A binder at this site had to cover nonpolar patches, formed by methionine, proline and phenylalanine, while accommodating the acidic and basic side chains scattered over the same strands and loops. The target was a bacterial protein annotated as MetA-pathway of phenol degradation, and the binder was a 118-residue nanobody. No measurements entered this account; every structure and outcome was computed.

Target sequence: MSQFIYQSNTDGPCGSKLGLNVIVPEVWLDLDTGASDFLNEESFGIGDLWVGPYLQWDPVMGKDGPIFMHRIEFQLILPTGEYDNDLELNPGSNLFSFNPYWAGTYFLTPKWTTSWRVHYLWNGENDSPNQNLYPGARDMQPGQAIHVNFTTDYEVIPKTLRLGLNGYFLDQITDSKINGRDIPHSQEQVFAIGPGLLYSFNQDNHLFLNLYFETDAENRAEGERLNIRYIRHF

Starting nanobody: QWQLVESGGGLVQAGGSLRLSCTASGFLLGGTIMGWYRQTAGNEREWVAFIFDDGNPSYADSVKGRFTISRDNAKNTVYLQMNSLKPEDTAVYYCAALPQQSFFGLHWGQGTPVTVSS

Backbone model:
Amino acid sequence: MSQFIYQSNTDGPCGSKLGLNVIVPEVWLDLDTGASDFLNEESFGIGDLWVGPYLQWDPVMGKDGPIFMHRIEFQLILPTGEYDNDLELNPGSNLFSFNPYWAGTYFLTPKWTTSWRVHYLWNGENDSPNQNLYPGARDMQPGQAIHVNFTTDYEVIPKTLRLGLNGYFLDQITDSKINGRDIPHSQEQVFAIGPGLLYSFNQDNHLFLNLYFETDAENRAEGERLNIRYIRHF
Amino acid sequence: QWQLVESGGGLVQAGGSLRLSCTASGFLLGGTIMGWYRQTAGNEREWVAFIFDDGNPSYADSVKGRFTISRDNAKNTVYLQMNSLKPEDTAVYYCAALPQQSFFGLHWGQGTPVTVSS
Repeated sequence: MSQFIYQSNTDGPCGSKLGLNVIVPEVWLDLDTGASDFLNEESFGIGDLWVGPYLQWDPVMGKDGPIFMHRIEFQLILPTGEYDNDLELNPGSNLFSFNPYWAGTYFLTPKWTTSWRVHYLWNGENDSPNQNLYPGARDMQPGQAIHVNFTTDYEVIPKTLRLGLNGYFLDQITDSKINGRDIPHSQEQVFAIGPGLLYSFNQDNHLFLNLYFETDAENRAEGERLNIRYIRHF
Repeated sequence: QWQLVESGGGLVQAGGSLRLSCTASGFLLGGTIMGWYRQTAGNEREWVAFIFDDGNPSYADSVKGRFTISRDNAKNTVYLQMNSLKPEDTAVYYCAALPQQSFFGLHWGQGTPVTVSS
């Protein structure tokens, strides 16, 4: 994943500053055959371009430093990624999405932070759906959704280790559509929570481990997820 | 390589002045807020001052009126001018950065010691 951020001094509404966030996802594909196949089948693809103009508020400062910081981003997801309708799993979605979100970080102490992102997701139409997943479809439109990511974590070893809890919630609030018709029982829901850590080998090399236990799933599979993310700063 | 490099610490008599510098090198994160914390032996780090991208400063009450923070955005460098120093200002001064897009919270430098003698 490549990310480019521009923060301007240009005033925005309500005391904010304007900025721009651009993300180019690089996606590691696992064919839809299970988790062990990820290790045996390796393919890289360019995902959909994420472009998000945003409004950033300066942190609220208290007696002991920053207390609260937040932003609103109007994220656009463009159908620019690699997509082949013969494949069930693709780096790109072949649809436009509008995914505005509010992101906040609250500093309970300088060592203890809680962060969240609250999203509304609107999806356009994929006009070339996979025929194995969607037999007979000329177009498919995923329903609108609300989705939330959250974390609370604590600095256990300065500069080296943070431990915490993380979770997500997704609630699809409108039916998905195939050929313009609503699909009954297509509104997905899931809640997940679990432990996470951030280990920093040094200031440039970082490892995230996040374990999620899904619950309350509706109209989707329910399971456990392990998310491993390695970040290197150059 | 993203780094915070501090300089300017040392020994000074009470009533004197010092100027600390901190340069952020490597990848620049948009909306990064920079500033200073300090730490005395046996205590938690204490916030001193932050400066926003637009040059707006914020100060802890204990240093307001005596310390001035400024920023050179072209150099990614933050300066702390410390005037009218008191023995209680003796501490290790840490440069800090708060990137708006970072999951890591505050980023810290190595620290530069400041000693104010009476």

Residues are numbered sequentially along each chain, without an antibody scheme. In the starting model, the binder's W47, F50 and F52 gathered around target M61, while L98 in CDR3 lay against target P66, M69 and F107. Each round made one or more substitutions in the template, meaning the best design up to that point.

Round 1 made D54E in CDR2, where the aspartate formed a salt bridge with target K17 and sat near the like charge of target D58. The predicted consequence was that binding worsened. The variant could not be placed on the target with confidence, and it was dropped. The longer side chain may have fitted less well between an attracting and a repelling charge.

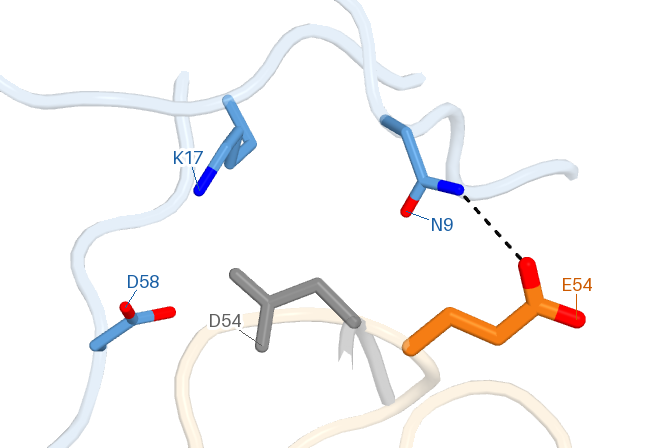
D54E beside target N9, K17 and D58, with the old side chain in gray, the new one in orange and target residues in blue. Here and below, any dashes link polar atoms that lie close in one sampled model; the text counts only contacts that most of the models share.

Round 2 made F27W in CDR1, at a phenylalanine with no consistent target contact. With tryptophan present, the binder's modelled hold loosened, and the template kept F27. No reliable pose emerged, so contacts did not explain the loss, though the larger ring might have disturbed the fold of CDR1.

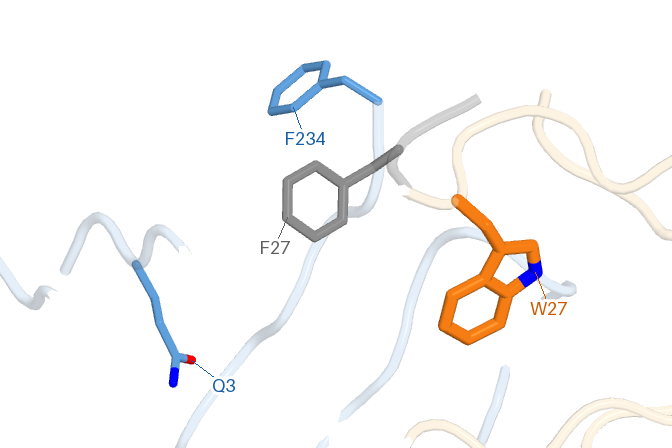
F27W, shown with target Q3 and F234.

Round 3 made F104P in CDR3, replacing a ring that rested on target L198, H206 and F208. According to the prediction, this variant bound better than the template, and it became the new template. The proline still met target L198 and F208, while the binder's neighbouring F103 took up the contact with target H206. Framework L4 also gained a backbone hydrogen bond to target Q203. Proline restricts the backbone, so it may have steadied a useful loop shape while still offering a nonpolar surface.

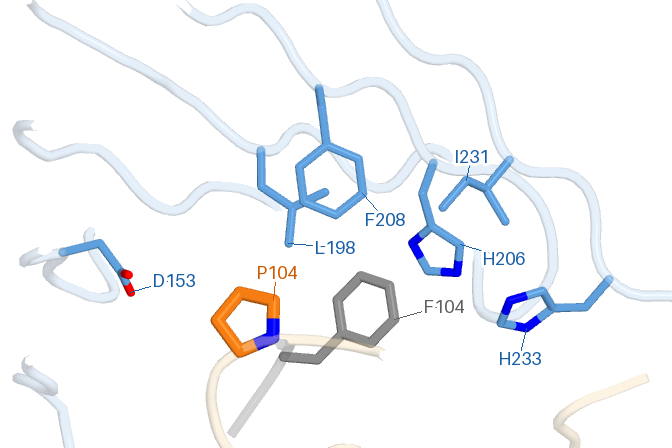
F104P among target residues including L198, H206 and F208.

Round 4 made L28D in CDR1, where the leucine had no lasting contact with the target. The computed verdict was strongly detrimental, and the substitution was discarded. There was no dependable pose to inspect. One possibility was that a short, negatively charged side chain altered the loop's conformation or its electrostatic surroundings.

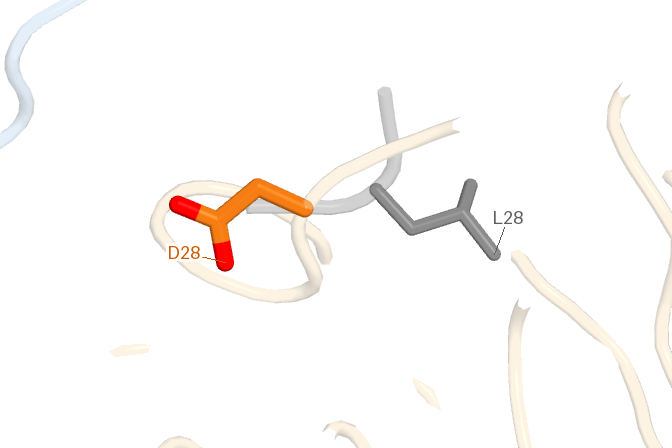
L28D, with no target residue near enough to be drawn.

Round 5 paired F52Y in CDR2 with Q100L in CDR3. F52 had lain against target D58, P59 and M61, and Q100 had touched and hydrogen-bonded to target Q56. When both substitutions were made, predicted binding went down sharply, and neither was kept. The model settled on no clear placement. Adding a hydroxyl at a packed site or removing a hydrogen-bonding amide could each have been costly, and the pair did not separate them.

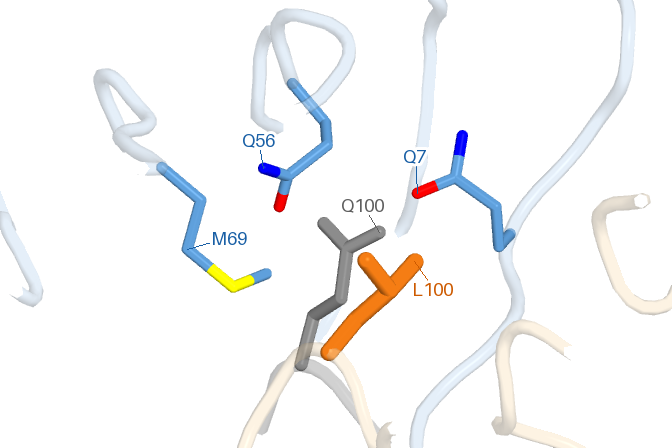
Q100L, shown with target Q7, Q56 and M69.

Round 6 combined G31L in CDR1 with F52R. The glycine had only grazed target Q7, whereas the phenylalanine covered target D58, P59 and M61. The consequence for modelled binding was a large loss, and the template stood. No trustworthy pose was found. Arginine may have been a poor replacement for a ring lying on proline and methionine, even with an aspartate nearby, but the added bulk at binder position 31 could also have contributed.

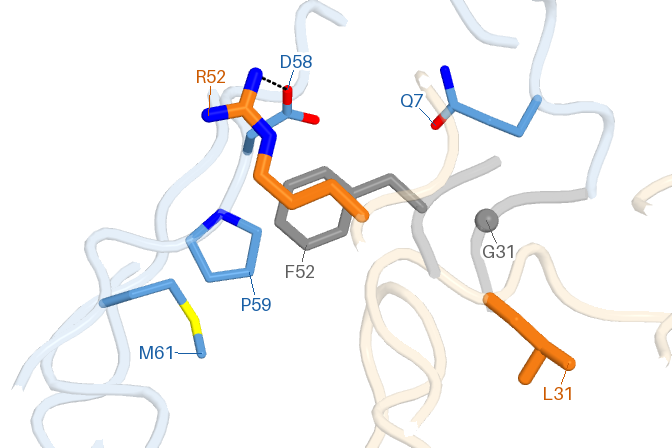
F52R and G31L, shown with target Q7, D58, P59 and M61.

Round 7 made G31T alone, at the same glycine beside target Q7. With threonine in place, the predicted hold stayed about the same, and the template retained glycine. The threonine rested against target Q7 and binder D53 gained a salt bridge to target K17, but binder Q100 lost its hydrogen bond to target Q56. These changes may have offset one another, and glycine did not appear essential here.

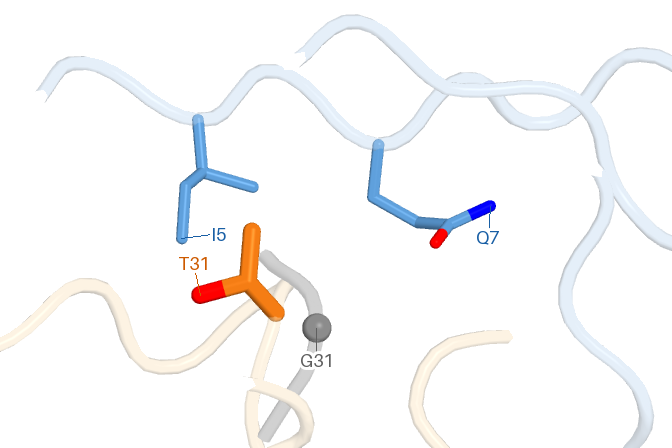
G31T beside target I5 and Q7.

Round 8 made F52Y together with F103P. F52 had contacted target D58, P59 and M61, and F103 in CDR3 had lain against target H206, F208, I231 and H233. The prediction had this variant binding far worse than the template, so it was set aside. Its position on the target was unresolved. Sharing F52Y with round 5 made the tyrosine a suspect, but it was never tested alone, and F103P both removed a broad aromatic contact and put two prolines in a row.

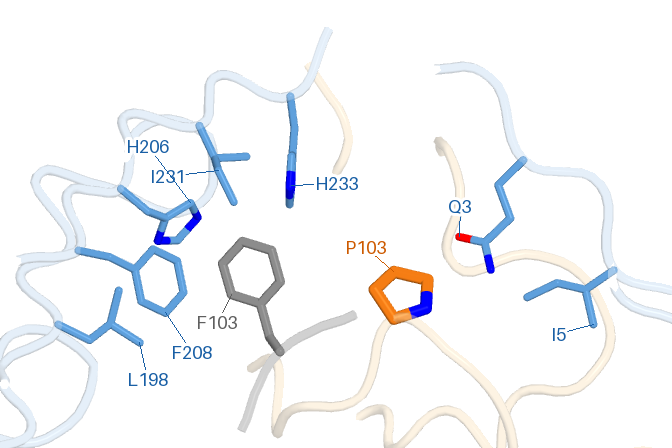
F103P with target residues including H206, F208, I231 and H233.

Round 9 made I33Y in CDR1, where the isoleucine touched target P59. The modelled verdict was beneficial, and I33Y joined F104P in the template. The tyrosine kept the contact with target P59, extended to D58 and M69, and hydrogen-bonded to D58. Binder S58 also came against target M61, although binder Q100 lost its hydrogen bond to target Q56. Tyrosine probably suited this mixed patch because its ring could cover nonpolar surface while its hydroxyl could serve a polar partner.

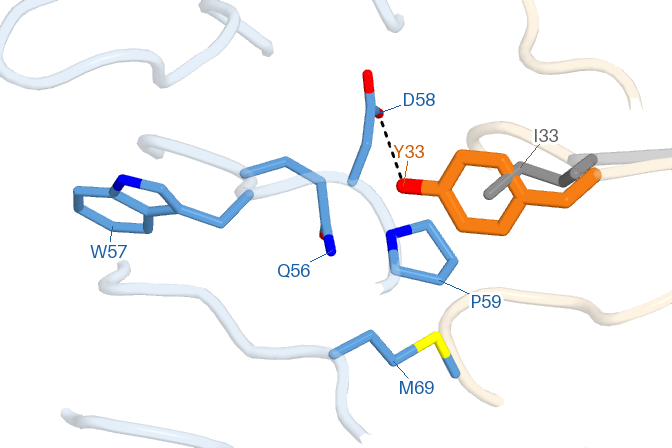
I33Y with target residues including D58, P59 and M69.

Round 10 made S58L in CDR2, at the serine lying against target M61. When leucine went in, computed binding went down, and serine was retained. The leucine still touched target M61, and binder L98 gained a contact with target P59, so the contacts did not account for the decline. Placing a nonpolar side chain beside methionine was not enough to earn a predicted gain.

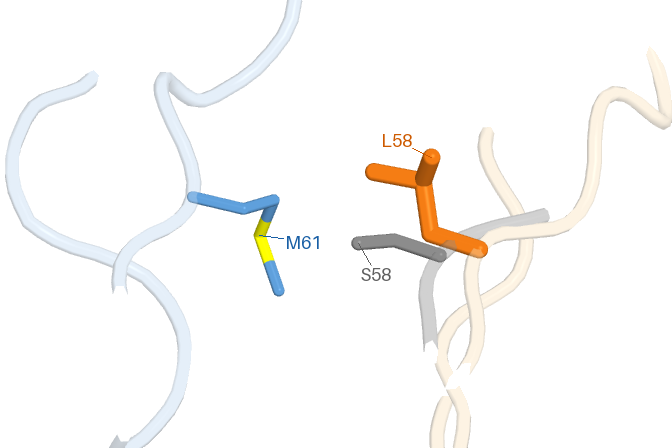
S58L beside target M61.

Round 11 made L28K, returning to the CDR1 leucine that lacked a stable target contact. The predicted result was that binding held, and the template stayed unchanged. Lysine found no steady partner either, though binder Q100 gained a contact with target Q7. Set beside round 4, this suggested that the trouble with L28D lay in aspartate's charge or shape more than in the loss of leucine.

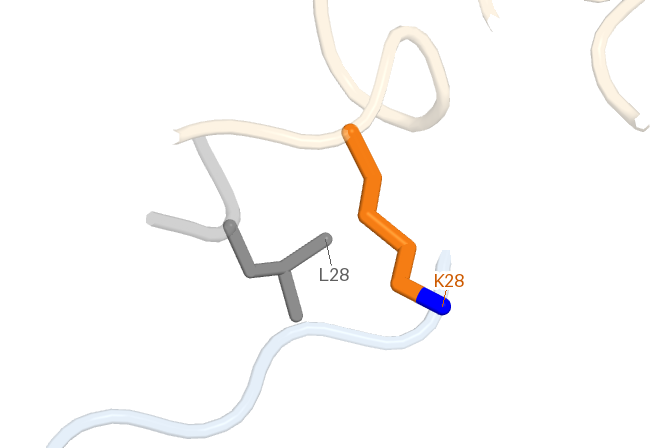
L28K, with no target residue within drawing range.

Round 12 made S102P and G105R in CDR3. The serine had only brushed target F208 and R229, and the glycine had been just within reach of target T113 and R162. With both substitutions present, the binder's predicted hold tightened, and both entered the template.

The backbone of P102 hydrogen-bonded to target R117. R105 formed a salt bridge with target D153 and lay against target R162 despite their like charges. Binder Q101 gained hydrogen bonds to target Q3 and N21, and binder Q100 met target M69. Meanwhile, binder F103 left target H206 and F208, and binder W2 left target H233. The loop seemed to have reseated itself, perhaps through a stiffer backbone and a new charge pair, but neither substitution could be credited alone.

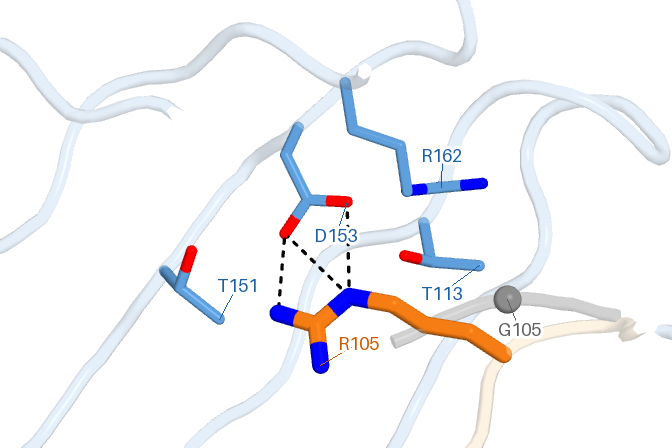
G105R among target T113, T151, D153 and R162.

Round 13 made P104Y and R105E. In the template, P104 now rested on target M69 and T105, while R105 paired with target D153 alongside target R162. By the prediction, the variant bound far worse than the template and was not carried forward.

Y104 hydrogen-bonded to target Q56 and R71, made a backbone hydrogen bond with target T105, and touched target M69 and H70 as well. E105 reversed the charge relationships, bridging to target R162 while sitting near target D153. Binder Q100 traded its contact with target M69 for a hydrogen bond to target Y54, and binder L106 moved from target P110 to F107. Losing the proline's restraint or placing an acid beside target D153 may have outweighed these plausible new interactions, but the contacts alone did not explain so large a drop.

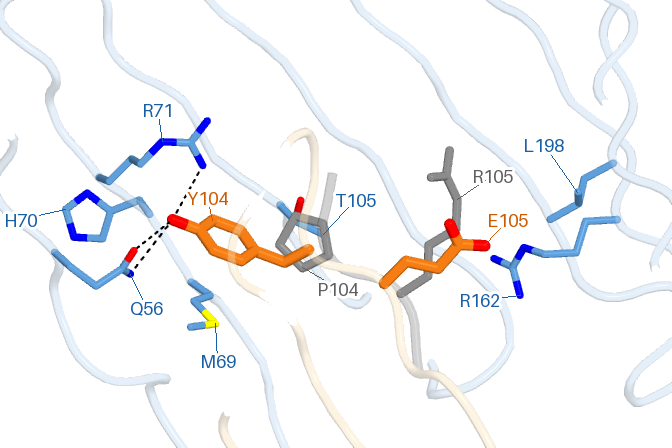
P104Y and R105E with target residues including Q56, M69, R71, T105 and R162.

Round 14 made S58E and Q100S. S58 had only marginal contact with target M61 by then, while Q100 hydrogen-bonded to target Q7, lay against target Q56 and M69, and made a backbone hydrogen bond with target R71. The computed verdict was that the pair was inconsequential, and the template was kept. E58 rested on target M61, and S100 preserved only the backbone bond to target R71. Either the glutamine side chain contributed little, or the glutamate made up for its loss.

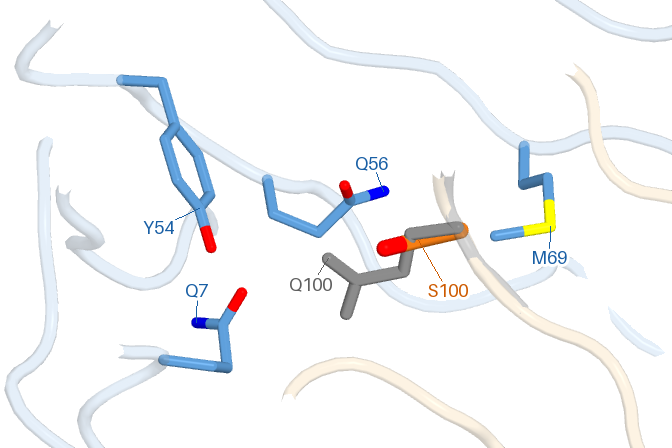
Q100S, shown with target Q7, Y54, Q56 and M69.

Round 15 made Y33P and F52L. Y33 had hydrogen-bonded to target D58 and covered target D58, P59 and M69, while F52 lay on target D58, P59 and M61. When both rings were replaced, predicted binding went down, and the template remained. P33 touched only target P59 and L52 no longer reached target M61, although binder L98 gained a contact with target P59. The smaller side chains probably covered this patch less well, though their separate costs were unknown.

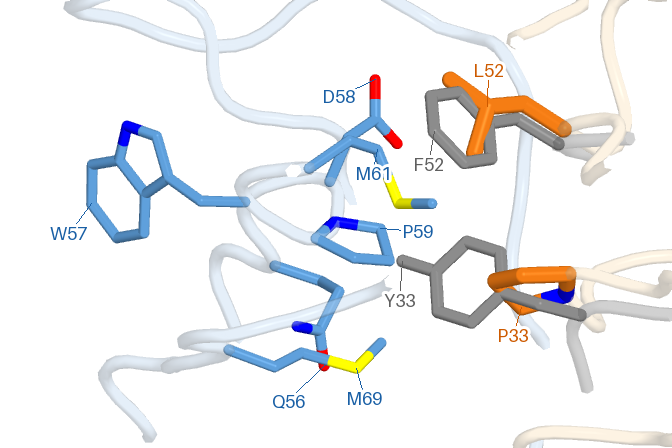
Y33P and F52L with target residues including D58, P59, M61 and M69.

The best design overall came from round 12 and carried I33Y, S102P, F104P and G105R. It was predicted to bind far better than the starting nanobody, and its interface was modelled with confidence.

Final nanobody: QWQLVESGGGLVQAGGSLRLSCTASGFLLGGTYMGWYRQTAGNEREWVAFIFDDGNPSYADSVKGRFTISRDNAKNTVYLQMNSLKPEDTAVYYCAALPQQPFPRLHWGQGTPVTVSS

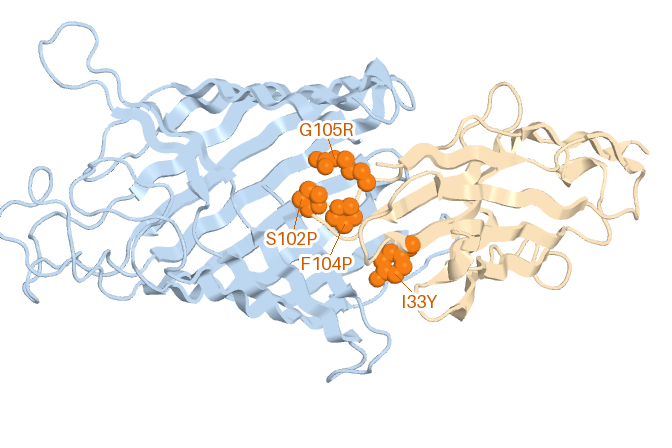
The whole final complex, with the target in pale blue, the binder in pale orange and the side chains that differ from the start as orange spheres.

The predictions favored aromatic coverage of the target loop around D58, P59 and M61. That meant tyrosine at binder position 33, with its hydrogen bond to target D58, and phenylalanine at 52, alongside the unvaried W47 and F50. At binder position 54, aspartate was preferred to glutamate opposite target K17. In CDR3 they favored proline at 104 and the combination of proline at 102 with arginine at 105, which faced target D153. In that arrangement, binder F103 lay over target S115, W116, R117 and T151. The binder's nonpolar L98, polar Q101 and framework E44 and W108 supplied further contacts, though none was tested by substitution.

The predictions disfavored tryptophan at binder position 27, aspartate at 28 and leucine at 58, even though the first two positions had no steady target contact. Every variant that replaced F52 also fared worse, as did those carrying F103P or P104Y with R105E, although these changes were only ever tried in pairs. Threonine at 31, lysine at 28 and the S58E and Q100S pair were tolerated without predicted benefit.